The target is the C-terminal domain of TonB from Campylobacter coli.

Target sequence: EFLKEIKSAIDEALIYPRQARKMRMSGEVLVEFTWTKEKKLENLKILKPSKYDFLNKSALETIRIASKKFPQYEKTFHIKIPLVYKLS

Starting antibody Fv, numbered sequentially along each chain: VH: EVQLVQSGAEVKKPGSSVKVSCKASGGTFSDYAISWVRQAPGQGLEWMGVINPRSGNTNYAQKFQGRVTITADESTSTAYMELSSLRSEDTAVYYCARSRRKGSGYEALAYWGQGTLVTVSS VL: NFMLTQPHSVSESPGKTVTISCTRSSGNNGYYYFQWYQQRPGSAPTTVIYDDDERPSGVPDRFSGSIDSSSNSASLTISGLKTEDEADYYCQSLDYSSRILVFGGGTKLTVL

Structure prediction before any mutation:
């Protein structure tokens, strides 16, 4: 339930980096962060990077932008979530 | 094919509100973001905001923050833009536009509605 | 925050080539796509270029887009100019950090 809301905000903020798409770079970036009950994003880092710096940087920035839309909860959450960059 | 059909022209008094509709057909409504863009007479295009219909999440240009509300109804495949506290400078053609790709609404716009003229006069 | 600057107008003769510029007021680094929209008088905009240089189905290949990262600009080039190309043209890009779409001021293309 809270994970669905967070994943939705992340997916809506995700933009495939221009250079990565043009060079057909794809992959997955596993990120971790804390979402506090005070609506603060803390300890954002990459647990498992992709091969490509463009995707890794995009993943971190996507979380920062998406967190502006994360709901307030009565608990602090420690979250690990993959950002998937797939060409279609 | 994807089509966006908007509600008809409106004449409004200053201080009132207007709500413009945008009905989508020919595709999966809920997966594609809808942006609203306006154009004052003789002027250029101005982005107002976006909605992701499945989540209901919105983002607005700062100029319109506090006056614009964008909503979507998945069951009717219709997006709405409501602009409150209308002023004469809000006289414009209002367009809805659908994103090219699923998910994010911050990339190319692919399909445009026909536009809705809103005239604000005293 | 940034602005996209376009020439107010450009003109050229049928059969010739015209290039419309779109300059971003602050650094882009190639991270952000540019789009181009055509608006004929009395009509809604239509997309003629997306993702810097891609054409939607139905857009003639005489329309092309390009990027110049050194000048932080995008260009729309129309070759083999036809009278039906007479329209207003808008570039558009993204303010990445704020997730706001930004349009250029528009360029009136006259074909004479």
């Amino acid at each position: 339930e809270f994970l669905k809301e967070i994943k939705s905000a992340i997916d809506e903020a995700l933009i495939y980096p221009r250079q990565a798409r043009k060079m057909r770079m794809s992959g997955e970036v596993l990120v971790e962060f804390t979402w506090t009950k005070e609506k603060k994003l803390e300890n954002l880092k990459i647990l498992k990077p992709s091969k490509y710096d463009f995707l890794n940087k995009s993943a971190l920035e996507t979380i920062r932008i998406a967190s502006k839309k994360f709901p307030q909860y009565e608990k602090t959450f420690h979250i690990k979530i993959p950002l998937v960059y797939k060409l279609s | 094919e994807v089509q966006l059909v908007q509600s008809g022209a409106e004449v409004k008094k200053p201080g009132s509100s207007v709500k413009v509709s945008c009905k989508a057909s020919g595709g999966t409504f809920s997966d594609y973001a809808i942006s609203w863009v306006r154009q004052a007479p003789g002027q250029g295009l101005e982005w107002m905001g976006v909605i992701n219909p499945r989540s209901g999440n919105t983002n607005y240009a700062q100029k319109f923050q506090g006056r614009v509300t964008i909503t979507a109804d998945e069951s009717t495949s219709t997006a709405y833009m409501e602009l409150s506290s209308l002023r004469s400078e809000d006289t414009a053609v209002y367009y809805c536009a659908r994103s090219r790709r699923k998910g994010s609404g911050y990339e190319a716009l692919a399909y445009w509605g026909q536009g809705t003229l809103v005239t604000v006069s005293s | 925050n940034f602005m996209l600057t376009q020439p107010h107008s450009v003109s050229e003769s049928p059969g010739k080539t015209v290039t419309i510029s779109c300059t971003r007021s602050s650094g882009n680094n190639g991270y952000y796509y540019f789009q181009w929209y055509q608006q004929r008088p009395g009509s809604a905009p239509t997309t003629v270029i997306y993702d810097d240089d891609e054409r939607p189905s139905g857009v003639p290949d005489r329309f092309s887009g390009s990027i110049d990262s050194s000048s932080n600009s995008a260009s729309l080039t129309i070759s083999g100019l036809k009278t039906e190309d007479e329209a207003d043209y808008y570039c558009q890009s993204l303010d990445y950090s704020s997730r706001i779409l930004v349009f250029g001021g528009g360029t009136k293309l006259t074909v004479l």

All structures and binding effects described here are computed, not measured.

Is binding to the target diminished by heavy N52H/T58W with light Y33D? At the start, heavy N52 rests against target E12, the heavy T58 backbone hydrogen-bonds to target K69, and light Y33 lies against target R18 and R21, hydrogen-bonding to the latter.

No; predicted binding is enhanced, and this candidate becomes the working design. Heavy H52 and W58 keep the old contacts, while light D33 and D51 form salt bridges with target R21. Because the substitutions arrive together, none can take the credit alone.

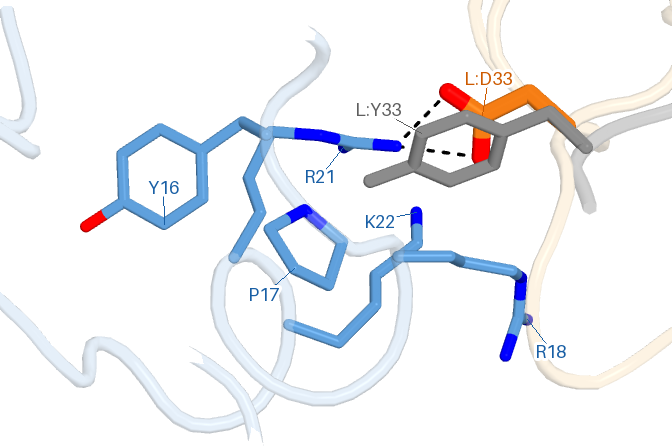
Light Y33D near target R18 and R21, with the old side chain gray, the new one orange and target residues blue. These views use one predicted model apiece and draw its polar contacts as dashes; the discussion ignores those that don't recur across predictions.

Is the heavy H52F/S99A/E107Y candidate a weaker or stronger partner? Heavy H52 touches target E12, heavy S99 has no lasting contact, and heavy E107 grazes target I15 and Y16.

Weaker, the prediction says. Heavy F52 still meets target E12 and heavy Y107 settles against target I15, but light D51 loses its salt bridge to target R21. Removing an acid near that arginine may hurt, though the effects cannot be separated.

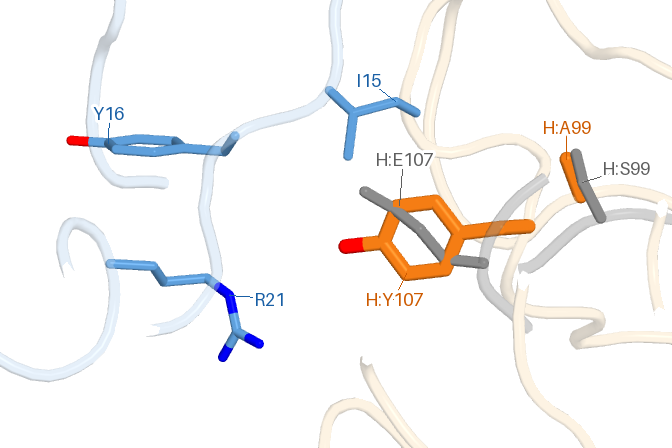
Heavy S99A/E107Y with target I15, Y16 and R21.

Does light D33Y, which gives up a salt bridge to target R21 to restore the starting tyrosine, lose affinity?

No, it gains predicted affinity and is carried forward. Light Y33 lies against target R18 and R21 and hydrogen-bonds to target R21 and the Y16 backbone. A ring offering both packing and a hydroxyl seems to suit this spot better than charge alone. The earlier gain therefore probably came from one or both heavy substitutions.

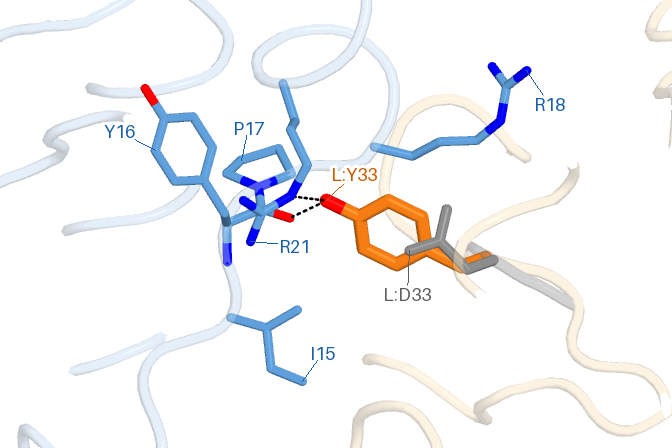
Light D33Y with target Y16, R18 and R21.

Is binding diminished by light D52W, which replaces an aspartate that touches target R18 and forms a salt bridge with it?

Yes, modelled binding is diminished. The tryptophan still leans on target R18 but cannot pair with its charge, and light Y33 loses its packing against target R21. Here, bulk appears to be a poor exchange for a salt bridge.

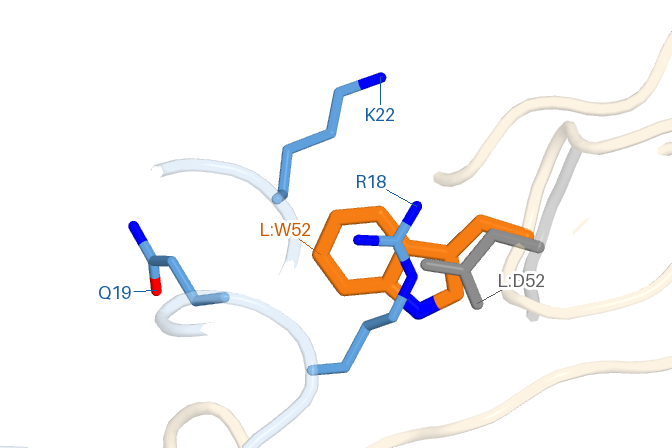
Light D52W with target R18, Q19 and K22.

Does light R99L make a weaker or stronger partner? The arginine hydrogen-bonds to the backbone of target A13 and lies against target I15 and I65.

Stronger, by prediction, and it joins the working design. Light L99 keeps only the contact with target I65, while heavy N57 gains packing against target E12 and heavy N59 engages target K69. Leucine plausibly suits the nonpolar isoleucine and spares a positive charge near the target's lysines.

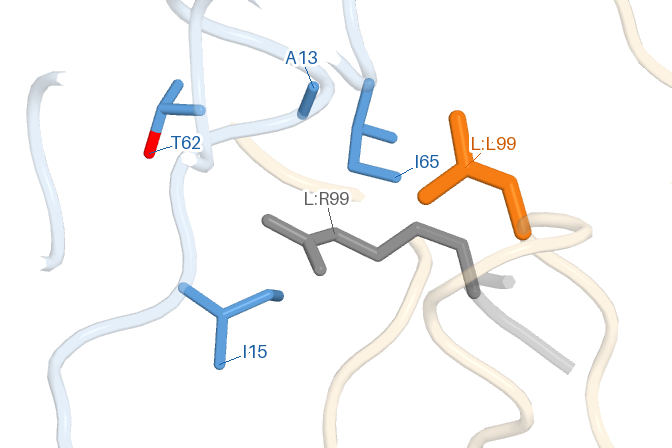
Light R99L with target A13, I15, T62 and I65.

Does heavy H52F with light G30D/L99M lose affinity? Heavy H52 sits against target E12, light G30 shares a backbone hydrogen bond with target R18, and light L99 touches target I65.

No, computed affinity is roughly preserved, and the working design stays. Those contacts all persist, and light M99 also reaches target A13. Similar contacts may explain the tie, although opposing effects could be cancelling.

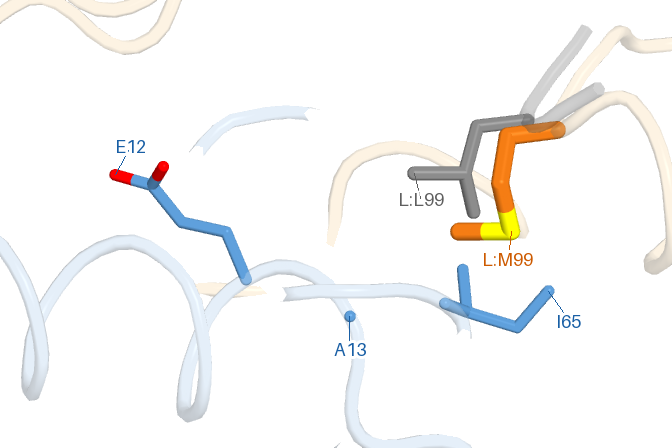
Light L99M with target E12, A13 and I65.

Is binding diminished by light Y96V? This tyrosine nestles against target I15, E61 and I65 and hydrogen-bonds to target T62 and the A13 backbone.

Yes, it is predicted to be diminished. Valine only brushes target E61 and I65, and light S97 loses its backbone hydrogen bond to target K68. The site seems to need the tyrosine's reach, its hydroxyl, or both.

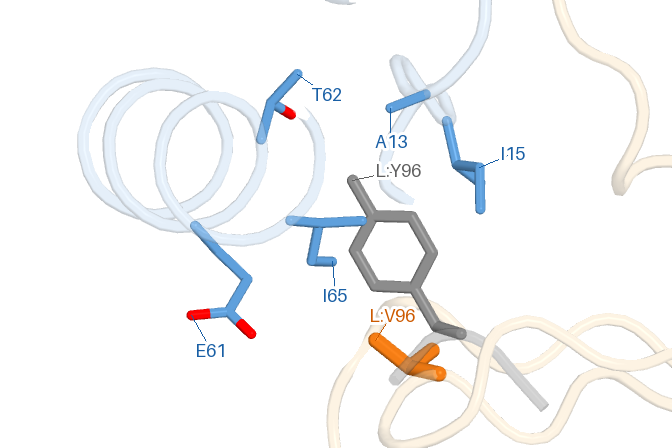
Light Y96V with target A13, I15, E61, T62 and I65.

Is light G30Y/Y31L/E54W a weaker or stronger partner? Light G30 bonds to the backbone of target R18, light Y31 rests on target S58, and light E54 forms a salt bridge with target K22.

Weaker, it appears from the model. Light Y30 skims target K57 and S58, light L31 takes up contact with target R18, and light W54 finds no stable partner. Target K22 loses its salt bridges to light D53 and E54 while gaining one to light D52. That exchange may contribute, but no substitution is tested alone.

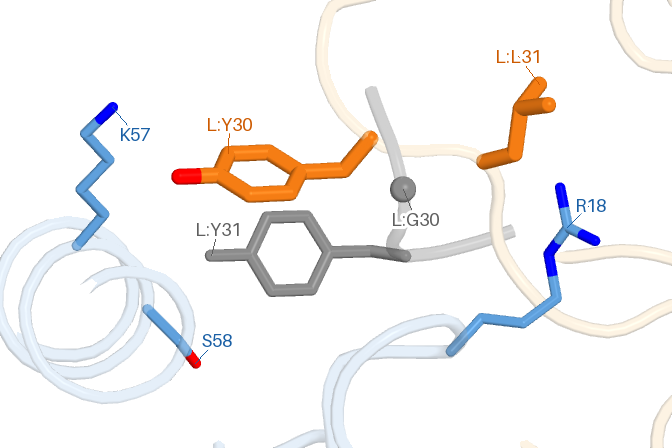
Light G30Y/Y31L with target R18, K57 and S58, the old binder laid onto the new pose.

Does heavy H52F on its own lose affinity, with phenylalanine replacing the histidine against target E12?

Yes, predicted affinity is probably lost. The new ring still touches target E12, but heavy S104 loses its hydrogen bond to that residue's backbone, and light D53 its salt bridge to target K22. A somewhat larger, nonpolar ring may fit less comfortably among the polar groups around the glutamate.

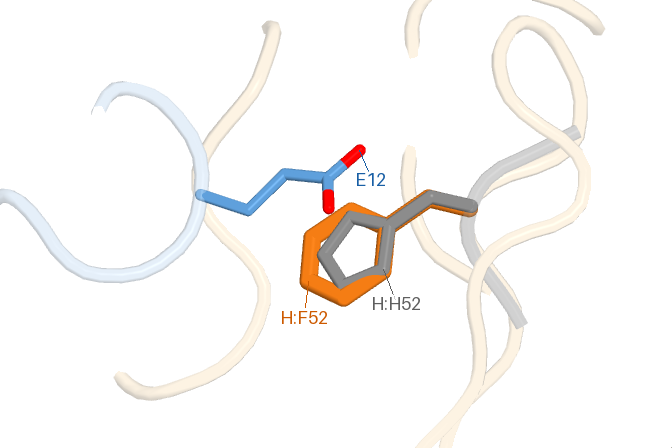
Heavy H52F with target E12.

Is binding diminished by heavy H52K, which puts a positive charge where histidine meets the acidic target E12?

Yes, computed binding is greatly diminished. The lysine pairs with target D11 instead, heavy S55 and N57 lose their hydrogen bonds to target E12, and heavy N57 turns to target S8. The long side chain seems to win its salt bridge by disrupting a more valuable network.

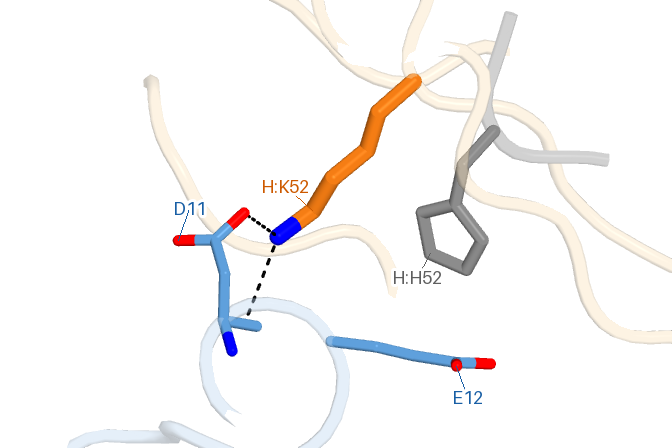
Heavy H52K with target D11 and E12.

Does light Y31N, which removes a ring resting on target S58, give a weaker or stronger partner?

Apparently neither, in the prediction, so the tyrosine stays. Light N31 makes a backbone hydrogen bond with target R18 and light Y32 meets target I15, while light Y33 loses hydrogen bonds to target Y16 and R21. The gains and losses may balance.

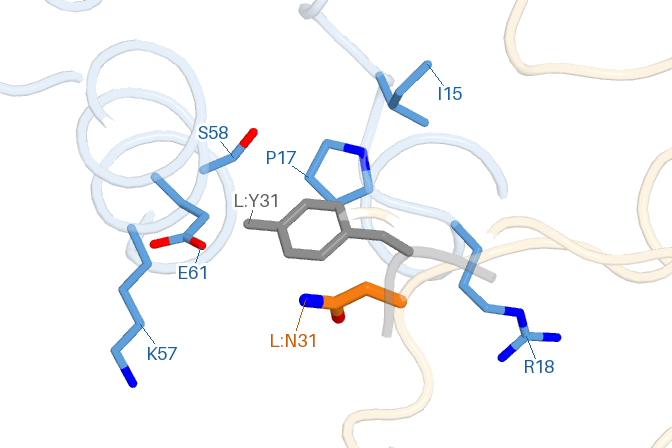
Light Y31N with target P17, R18 and S58.

Does heavy G103R lose affinity? The glycine makes only glancing contact with target D11 and E12.

No, modelled affinity is about the same, and the substitution is not kept. Heavy R103 approaches the like-charged target R21 and gains no favorable contact. The contacts do not explain why this carries no clear cost.

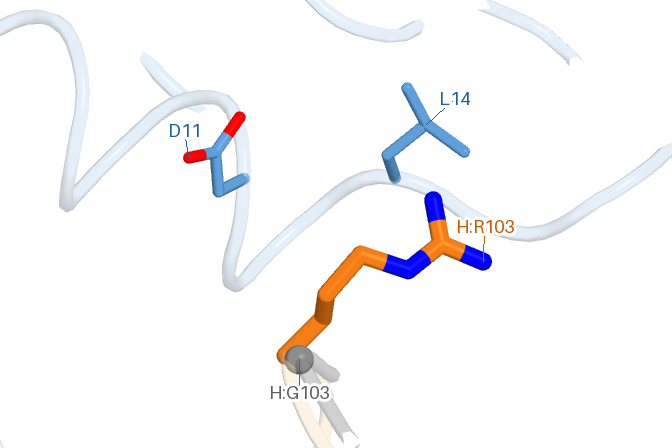
Heavy G103R with target D11 and L14.

Is binding diminished by heavy H52N/R101Y with light G30L? Heavy H52 touches target E12, heavy R101 sits near the like charge of target R21, and light G30 bonds to the backbone of target R18.

No, it is expected to be undiminished but no better, so the working design stands. Heavy N52 and Y101 rest against target E12 and R21 respectively, and light L30 keeps the backbone bond while reaching target K57 and S58. Losses elsewhere, including the salt bridge from light D53 to target K22, may offset the added packing.

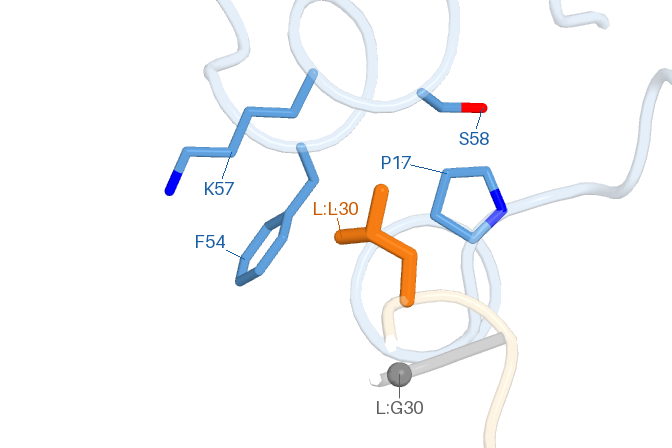
Light G30L with target P17, F54, K57 and S58.

Is heavy H52Y, which trades the histidine against target E12 for a longer, hydroxyl-bearing ring, a weaker or stronger partner?

Far weaker, according to the prediction. The tyrosine still contacts target E12, but heavy S104 loses its bond to that residue's backbone and heavy N59 lets go of target K69. Taken with phenylalanine and lysine, this suggests that side chains larger or longer than histidine disturb the neighboring contacts.

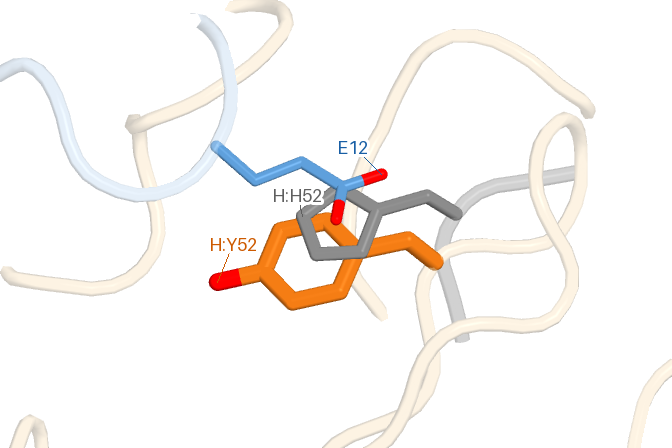
Heavy H52Y with target E12.

Does light S97W lose affinity? The serine hydrogen-bonds through its backbone to target K68.

Yes, computed affinity is lost. The tryptophan keeps that bond and adds packing against target I65, but light Y96 loses its hold on target E61 and the A13 backbone. The large ring may be crowding a more useful neighbor.

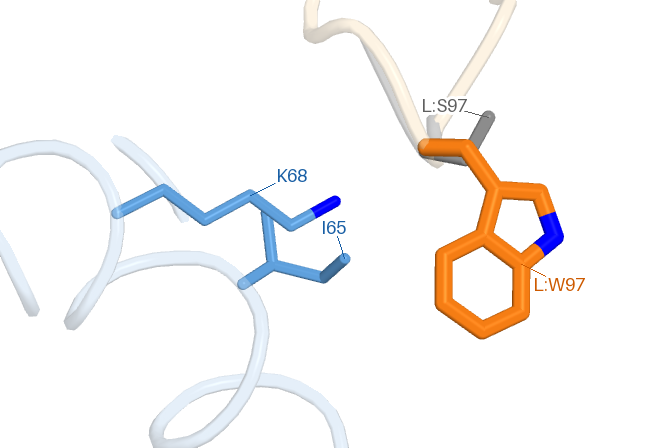
Light S97W with target I65 and K68.

The best design overall carries heavy N52H/T58W and light R99L, and it is predicted to bind far better than the start.

Final sequence: VH: EVQLVQSGAEVKKPGSSVKVSCKASGGTFSDYAISWVRQAPGQGLEWMGVIHPRSGNWNYAQKFQGRVTITADESTSTAYMELSSLRSEDTAVYYCARSRRKGSGYEALAYWGQGTLVTVSS VL: NFMLTQPHSVSESPGKTVTISCTRSSGNNGYYYFQWYQQRPGSAPTTVIYDDDERPSGVPDRFSGSIDSSSNSASLTISGLKTEDEADYYCQSLDYSSLILVFGGGTKLTVL

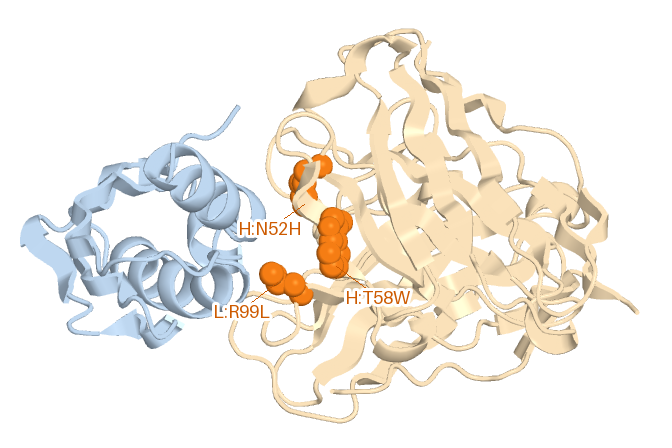
The whole final complex, with the target pale blue, the binder pale orange and the side chains that differ from the start as orange spheres.

Against this target, the predictions favor tyrosines that both pack and hydrogen-bond: light Y33 along target I15 to R21, and light Y96 between target I15 and the helix bearing E61, T62 and I65. They favor acids at light 52 to 54, facing target R18 and K22, with the clearest evidence for light D52. Beside target I65, they prefer nonpolar leucine to arginine at light 99.

Around target E12, they favor a compact polar residue such as histidine at heavy 52, leaving the hydrogen bonds of heavy S55, N57 and S104 intact. Heavy W58 is retained, though its own contribution is unknown, while light 31 and heavy 103 tolerate some change. The predictions discourage lysine, tyrosine and probably phenylalanine at heavy 52, tryptophan at light 52 or 97, aspartate at light 33 and valine at light 96.